Researcher: Which surface does the binder cover on our target, a response regulator transcription factor from an Actinomycetes bacterium?

The target, possibly a single domain: MADLTPVNVLIAEDHPLFAESVEALLSSEKKIRVIGRAENGEEAARLASDLRPDVVLMDISMPVLDGFEAARQIREALPDTCILFLTGSNSPADLEQADAAGASGYVTKDRIATELVDAIFDAASC

The starting 85-residue minibinder: VEKEIWERFMAFMDEVARNGMSEEEFKREVEKFAEEFFSRGFDYRVALRFLEELKRRDFSPEEREVFLAFFLRFALLFARRERDQ

Co-folded model of the target and the binder:
């Protein structure tokens, strides 16, 4: 049981319906625990420092502080926290920025229902 | 009015859970539902009420998977619509 400690996840997404749908998806997984939600990059960086999640799901187009900048700040302050980006597209520029920000990976938003849970476990093993 | 759309949603979910649906047909049916939803002037708050109701009910794991896939795709259609406005 101790070896099966849930992965603590922070969701950083500003659209309420999307954020709630992702949380509902993850709450059906016994090995995942959503420990917080942030609505912008600045809040995401702050909550990550307070909550110290294992994985942050980061929407790259949030207001205030964009997701790439927030990810850099989180990685610098919390090197044990993995970043998994949620993107609207597979653009090469976004993939390069995700790598530059130190992300563990990304999932396109249209594939969340099928790929997100596995991607979280993969990210947490980094 | 919301009740009518809710009942159509539940019938759709039951059909998919019972009989399955291809990914392409699922996408088309979600888009049809979204167009009617938007044409009636409903915003994401109505969709959130539907999702909260589903979270309160006892569903099989298969049924939960279907409705979550629905809402994840539905949320993307809201995001596109808001950007196009």
């Amino acid at each position: 049981m101790a070896d099966l400690t849930p992965v603590n996840v922070l969701i950083a997404e500003d659209h309420p319906l999307f954020a709630e749908s992702v949380e509902a998806l993850l709450s059906s997984e016994k090995k995942i625990r959503v420990i917080g939600r942030a609505e912008n990059g600045e809040e995401a960086a702050r909550l990550a420092s307070d909550l110290r999640p294992d994985v942050v799901l980061m929407d790259i187009s949030m207001p205030v502080l964009d997701g790439f900048e927030a990810a850099r700040q989180i990685r610098e302050a919390l090197p044990d926290t993995c970043i998994l980006f949620l993107t609207g597209s597979n653009s090469p520029a976004d993939l390069e920025q995700a790598d530059a920000a130190g992300a563990s990976g990304y999932v396109t938003k249209d594939r969340i229902a099928t790929e997100l849970v596995d991607a979280i476990f993969d990210a947490a093993s980094c | 009015v919301e009740k009518e759309i809710w009942e159509r949603f539940m019938a759709f979910m039951d059909e998919v859970a019972r009989n399955g649906m291809s990914e392409e047909e699922f996408k088309r049916e979600v888009e049809k539902f979204a167009e009617e939803f938007f044409s009636r002037g409903f915003d994401y708050r109505v969709a959130l009420r539907f999702l909260e109701e589903l979270k309160r009910r006892d569903f099989s794991p298969e049924e939960r998977e279907v409705f979550l896939a629905f809402f994840l795709r539905f949320a993307l259609l809201f995001a596109r619509r808001e950007r196009d406005q």

Modeller: Its third and fourth helices cover the target helix running from P16 to L25, along with neighbouring H15 and residues from K109 to A113. The patch is largely hydrophobic, with charges at E20, K109 and D110. These structures and outcomes all come from prediction; no binding has been measured.

Researcher: How does the first trial, L48R/K55E/E82A, fare?

Modeller: It is predicted to bind far worse, with no reliable placement. Originally, binder L48 lies against target P16, L17 and E20, K55 forms a salt bridge with E20, and E82 hydrogen-bonds to target H15. Charge repulsion at E20 may contribute, but the substitutions cannot be separated.

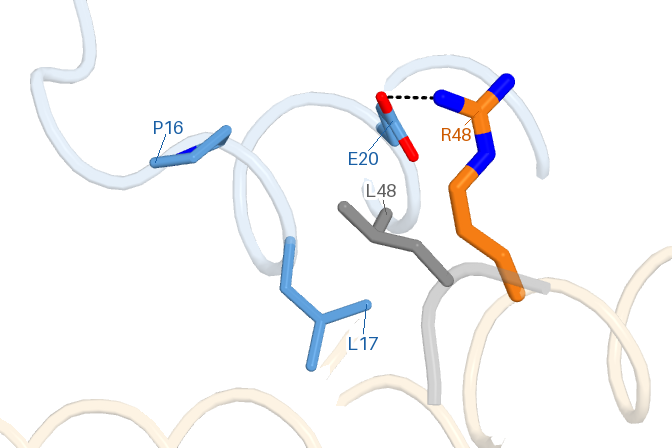
L48R beside target P16, L17 and E20, with the old side chain gray, the new one orange and target residues blue. Here and below, any dashes link polar atoms that lie close in one sampled model; the discussion ignores those that don't recur across predictions.

Researcher: What about L72A, in helix 4?

Modeller: Predicted binding is far worse, and the pose becomes uncertain. The leucine reaches target S21, V22, I112 and A113. Alanine probably leaves that mostly hydrophobic hollow unfilled.

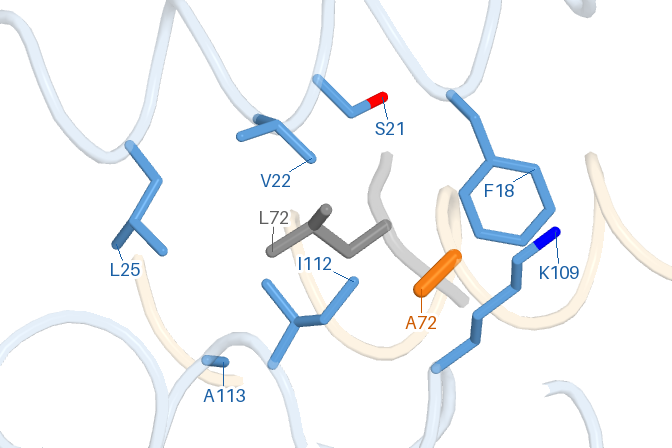
L72A among target S21, V22, I112 and A113.

Researcher: And its neighbour, R73H?

Modeller: Predicted binding hardly changes. The arginine only grazes target D110 and histidine makes no lasting contact, so that touch seems dispensable.

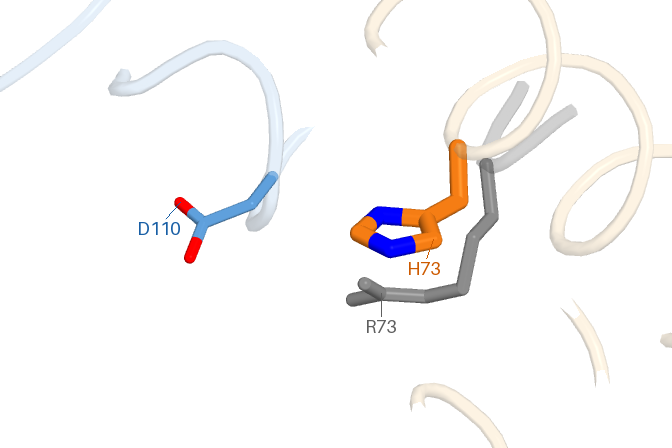
R73H near target D110.

Researcher: What does R73A do?

Modeller: This variant is predicted to bind worse and has no dependable pose. Since histidine is tolerated, the faint contact with target D110 doesn't explain it.

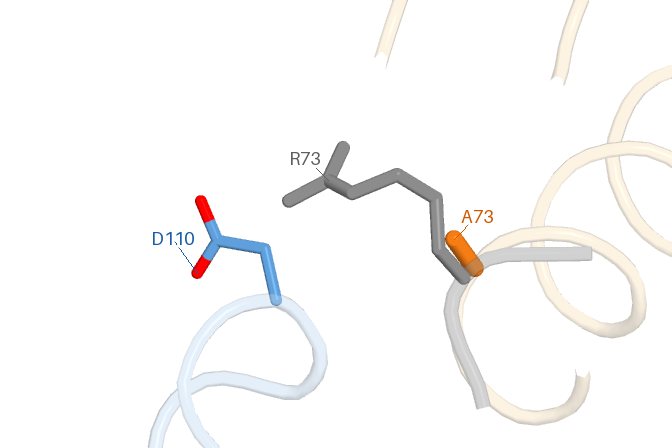
R73A near target D110.

Researcher: How about K55M, in helix 3?

Modeller: Worse binding is predicted, again with uncertain placement. Methionine has similar reach but no charge to pair with target E20, a salt bridge this design may rely on.

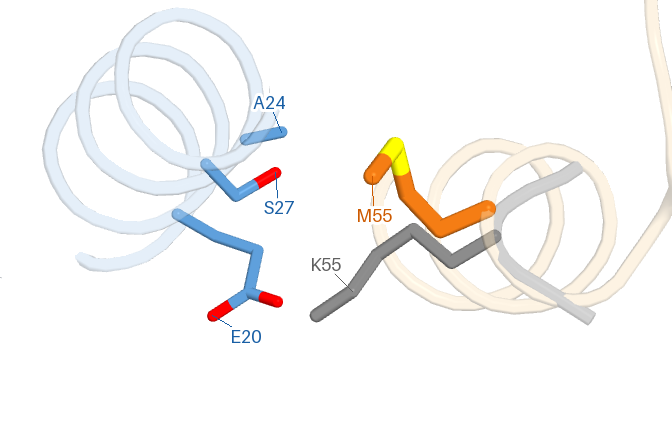
K55M with target E20, A24 and S27.

Researcher: What happens with L68F?

Modeller: It is predicted to bind worse, without settling into a trustworthy pose. The leucine rests on target A24 and L25, where a rigid ring may be too bulky.

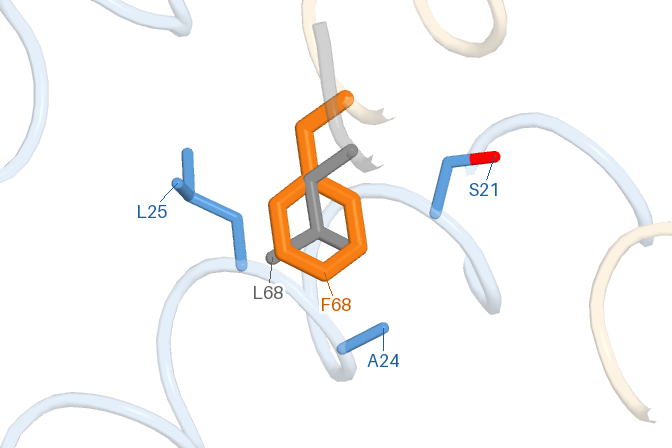
L68F beside target S21, A24 and L25.

Researcher: And L48F?

Modeller: The prediction is far worse binding, with no clear pose. Leucine fits against target P16, L17 and E20. Phenylalanine is also hydrophobic, so size or shape is the likely problem.

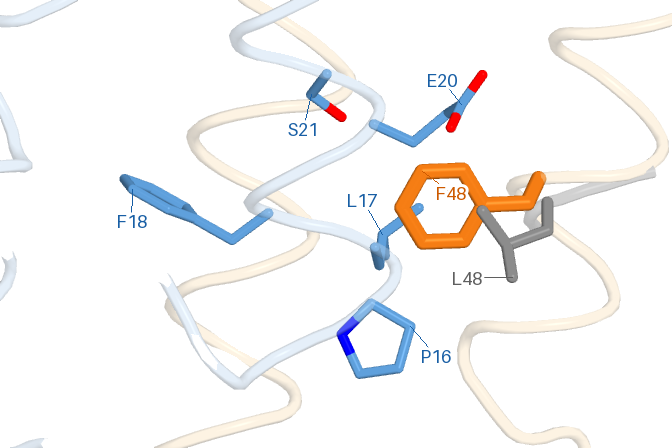
L48F near target P16, L17 and E20, with the variant laid onto the earlier design's pose.

Researcher: What about A47F?

Modeller: It is predicted to bind far worse and cannot be placed reliably. The small alanine sits directly against target L17, presumably leaving no room for a ring.

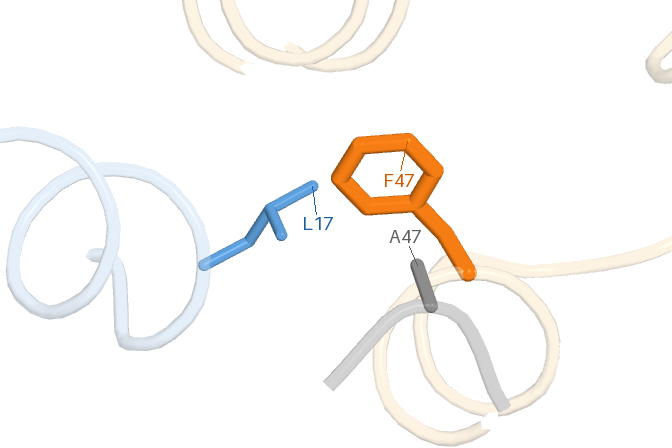
A47F beside target L17.

Researcher: How does L68I do?

Modeller: It is predicted to bind far better and becomes the working design. Isoleucine touches the same target residues as leucine, A24 and L25, while binder L48 loses target P16. The contacts don't explain the gain, though branching nearer the backbone may give a snugger fit without phenylalanine's bulk.

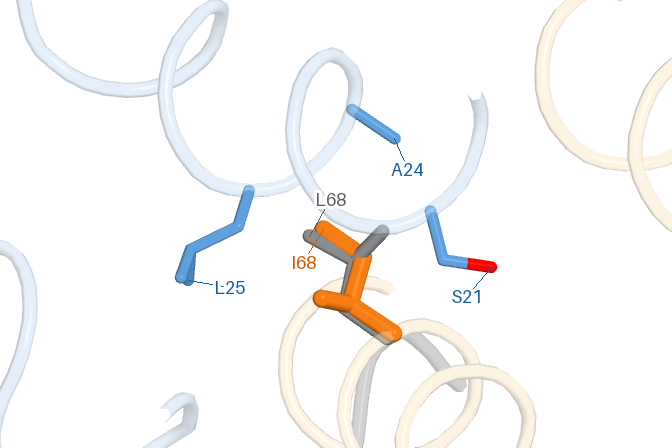
L68I beside target S21, A24 and L25.

Researcher: With I68 in place, what does R73Y do?

Modeller: Predicted binding is worse. Like histidine, tyrosine makes no persistent target contact, but here binder L76 also loses target F18. The cost may be indirect.

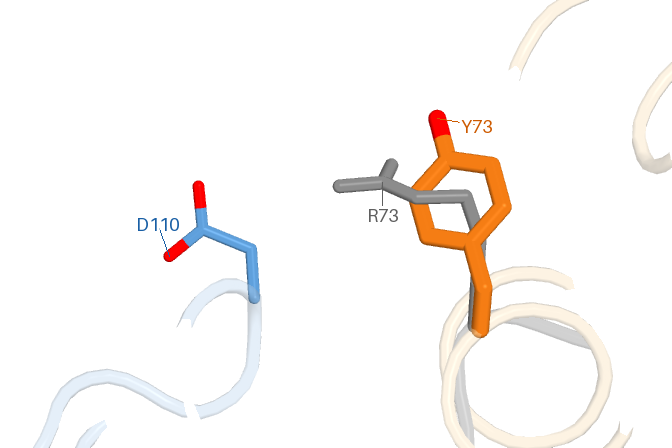
R73Y near target D110.

Researcher: And L51H/R64L/A75M together?

Modeller: They are predicted to bind far worse, leaving the pose unresolved. In the working design, L51 lies on target E20 and S21, R64 brushes target A24 and S28, and A75 nestles against target L17 and F18. Polar histidine or longer methionine could disturb the packing, but neither is isolated.

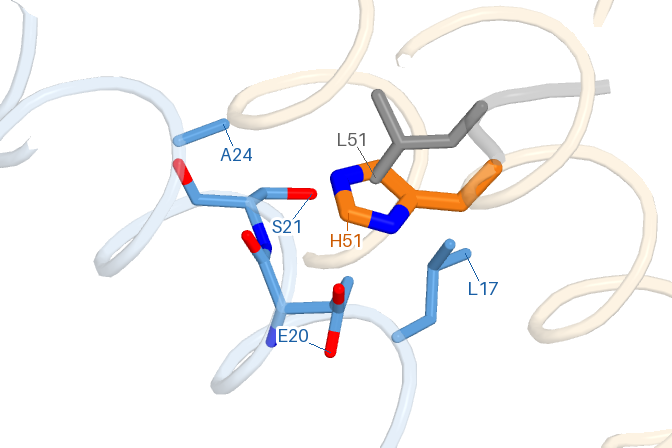
L51H near target L17, E20, S21 and A24, with the variant laid onto the earlier design's pose.

Researcher: What about L51Y/E52K/R64S?

Modeller: Far worse binding is predicted. Tyrosine trades target S21 for L17 and hydrogen-bonds to the backbone of E20. Lysine only skims E20, which the old glutamate lay against, and serine gives up the arginine's faint contacts. Binder Y44, A47 and F78 all lose target L17. That disruption may outweigh the new bond, though no single substitution can be blamed.

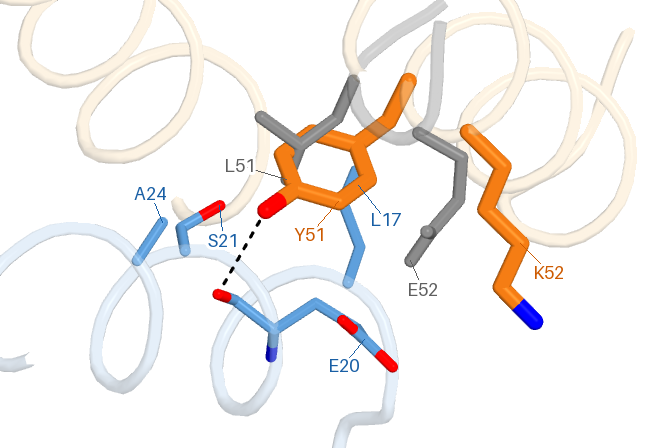
L51Y/E52K with target L17, E20, S21 and A24.

Researcher: How does E82P fare, near the binder's end?

Modeller: It is predicted to bind about as well, so it isn't kept. The hydrogen bond to target H15 disappears, and binder F71 gains contact with target L17 as Y44 loses it. That bond appears inessential.

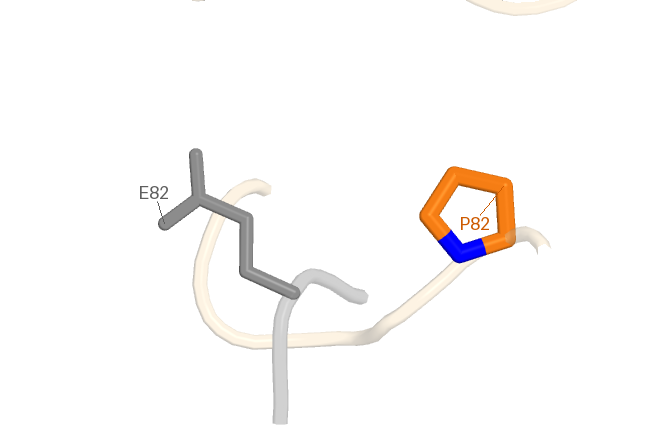
E82P, with the old binder laid onto the new pose and no target residue close enough to draw.

Researcher: And E82N?

Modeller: This one is predicted to bind far worse. It also loses target H15, while binder L48 regains target P16 and R64 hydrogen-bonds to target S27. Proline loses the same bond harmlessly, so the contacts leave this drop unexplained.

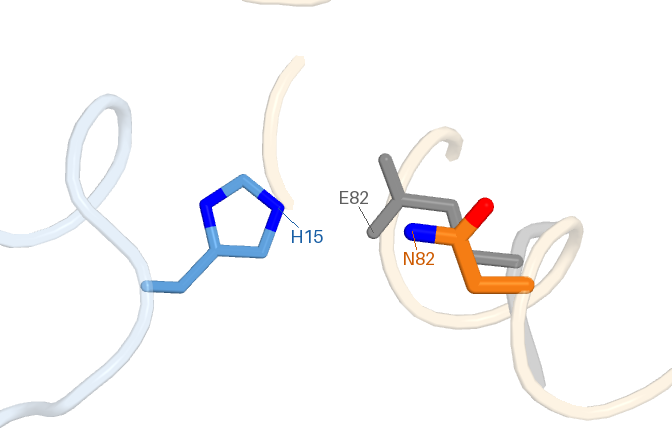
E82N near target H15.

Researcher: What does A75S do?

Modeller: Predicted binding is about the same, and the working design stands. Serine keeps alanine's contacts with target L17 and F18, probably because it is nearly as small. Elsewhere, binder F71 picks up target L17 and L76 leaves target D110.

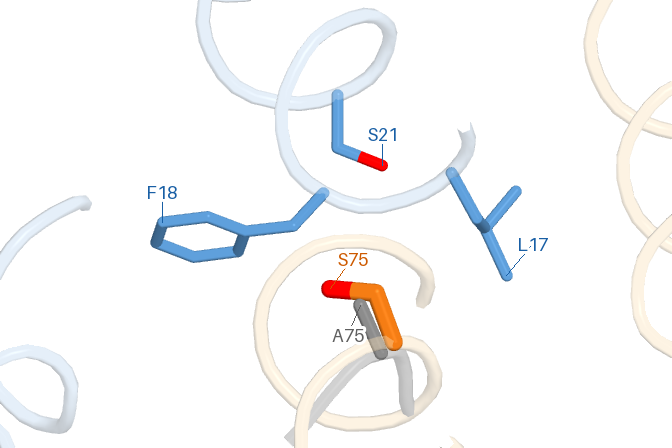
A75S beside target L17, F18 and S21.

Researcher: How about E52R?

Modeller: It is predicted to bind better and joins L68I in the working design. The glutamate holds a negative charge close to target E20; arginine lies against that residue and forms a salt bridge. Turning repulsion into attraction plausibly explains the gain, even though binder L76 loses target D110.

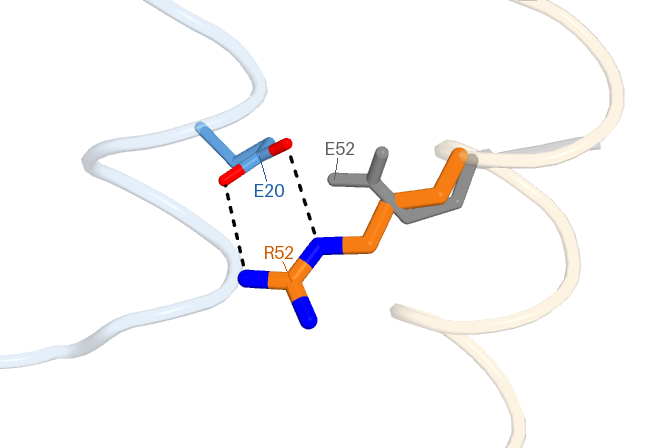
E52R beside target E20.

Researcher: What happens with E15R/Y44S/A79M?

Modeller: Better binding is predicted, and all three are carried forward. Binder position 15, in helix 1, has no stable target contact either way. Serine keeps only L17 of the tyrosine's target partners H15, P16 and L17. Where alanine just brushes target H15, methionine packs against both H15 and F18. Binder F71 also gains target L17, and L76 recovers target D110. Covering those rings may help, but the credit belongs to the set.

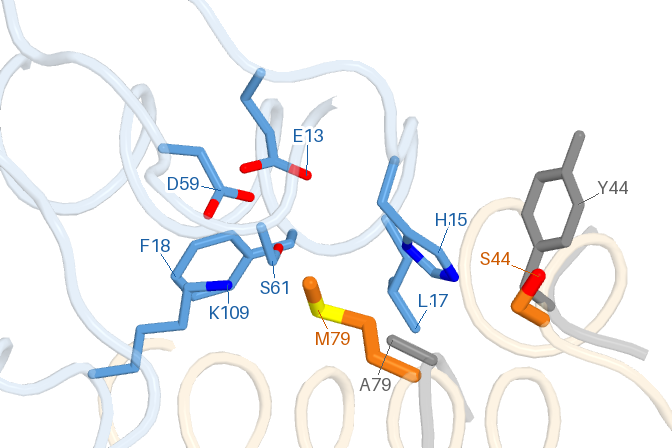
Y44S/A79M with target residues including H15, L17 and F18.

Researcher: And F42Q/R45M/K55M?

Modeller: Predicted binding stays about level, so none is kept. Binder positions 42 and 45 have no sustained target contact before or after. Methionine 55 exchanges the salt bridge to target E20 for contact with A24, and binder R52 stops packing against E20. K55M alone is costly in the starting design; here R52's charge may compensate, although the other substitutions could too.

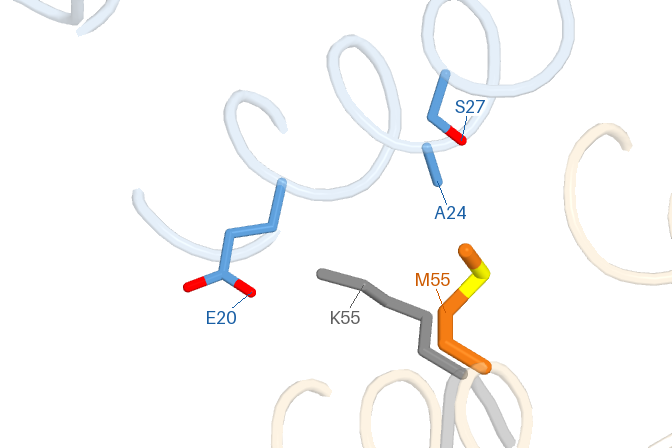
K55M with target E20, A24 and S27.

Researcher: What about A47G?

Modeller: It is predicted to bind worse. Glycine hardly reaches target L17. Binder L48 gains target P16 and L51 gains L17, but F78 loses L17, L72 loses L25, and K55 no longer packs against E20. Removing the methyl probably loosens the fit, and glycine can destabilize a helix.

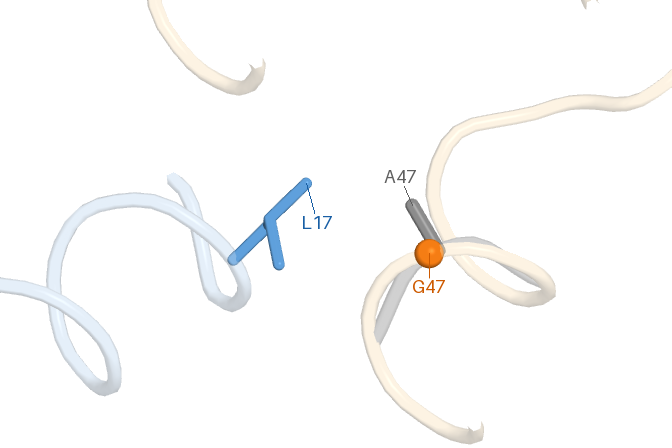
A47G beside target L17.

Researcher: Which design is best overall?

Modeller: The one carrying E15R/Y44S/E52R/L68I/A79M. It is predicted to bind far better than the start, with a confidently modelled interface.

Its sequence is: VEKEIWERFMAFMDRVARNGMSEEEFKREVEKFAEEFFSRGFDSRVALRFLRELKRRDFSPEEREVFIAFFLRFALLFMRRERDQ

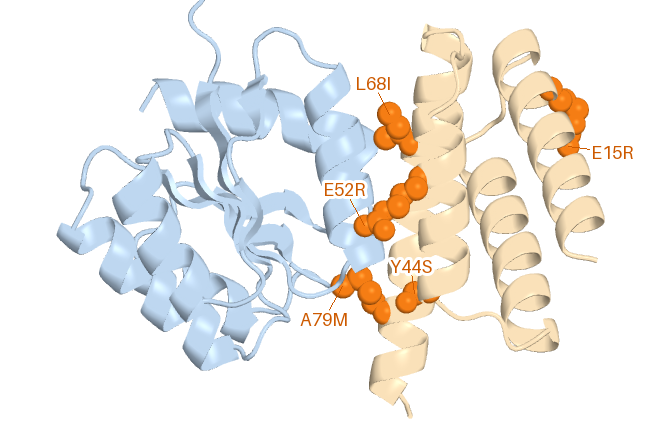
The final complex, with the target pale blue, the binder pale orange and side chains that differ from the start as orange spheres.

Researcher: So what does this target want from a binder?

Modeller: The predictions favor closely fitted hydrophobic packing, with positive charge beside target E20. Around target L17, they favor alanine at binder 47, leucine at 48 and a small residue at 75, with F71 and F78 completing the cover. Binder L72 fills the hollow by target V22 and I112, isoleucine at 68 suits target A24 and L25, and L76 covers target F18. Methionine at 79 adds contact with target H15 and F18, though its benefit is not isolated. Binder R52 and K55 pair with target E20, with L51 packed alongside.

The predictions argue against phenylalanine at binder 47, 48 or 68, glycine at 47, alanine at 72, and negative charge facing target E20. They also favor caution at binder 73 and 82, where some substitutions are costly for reasons the contacts don't reveal.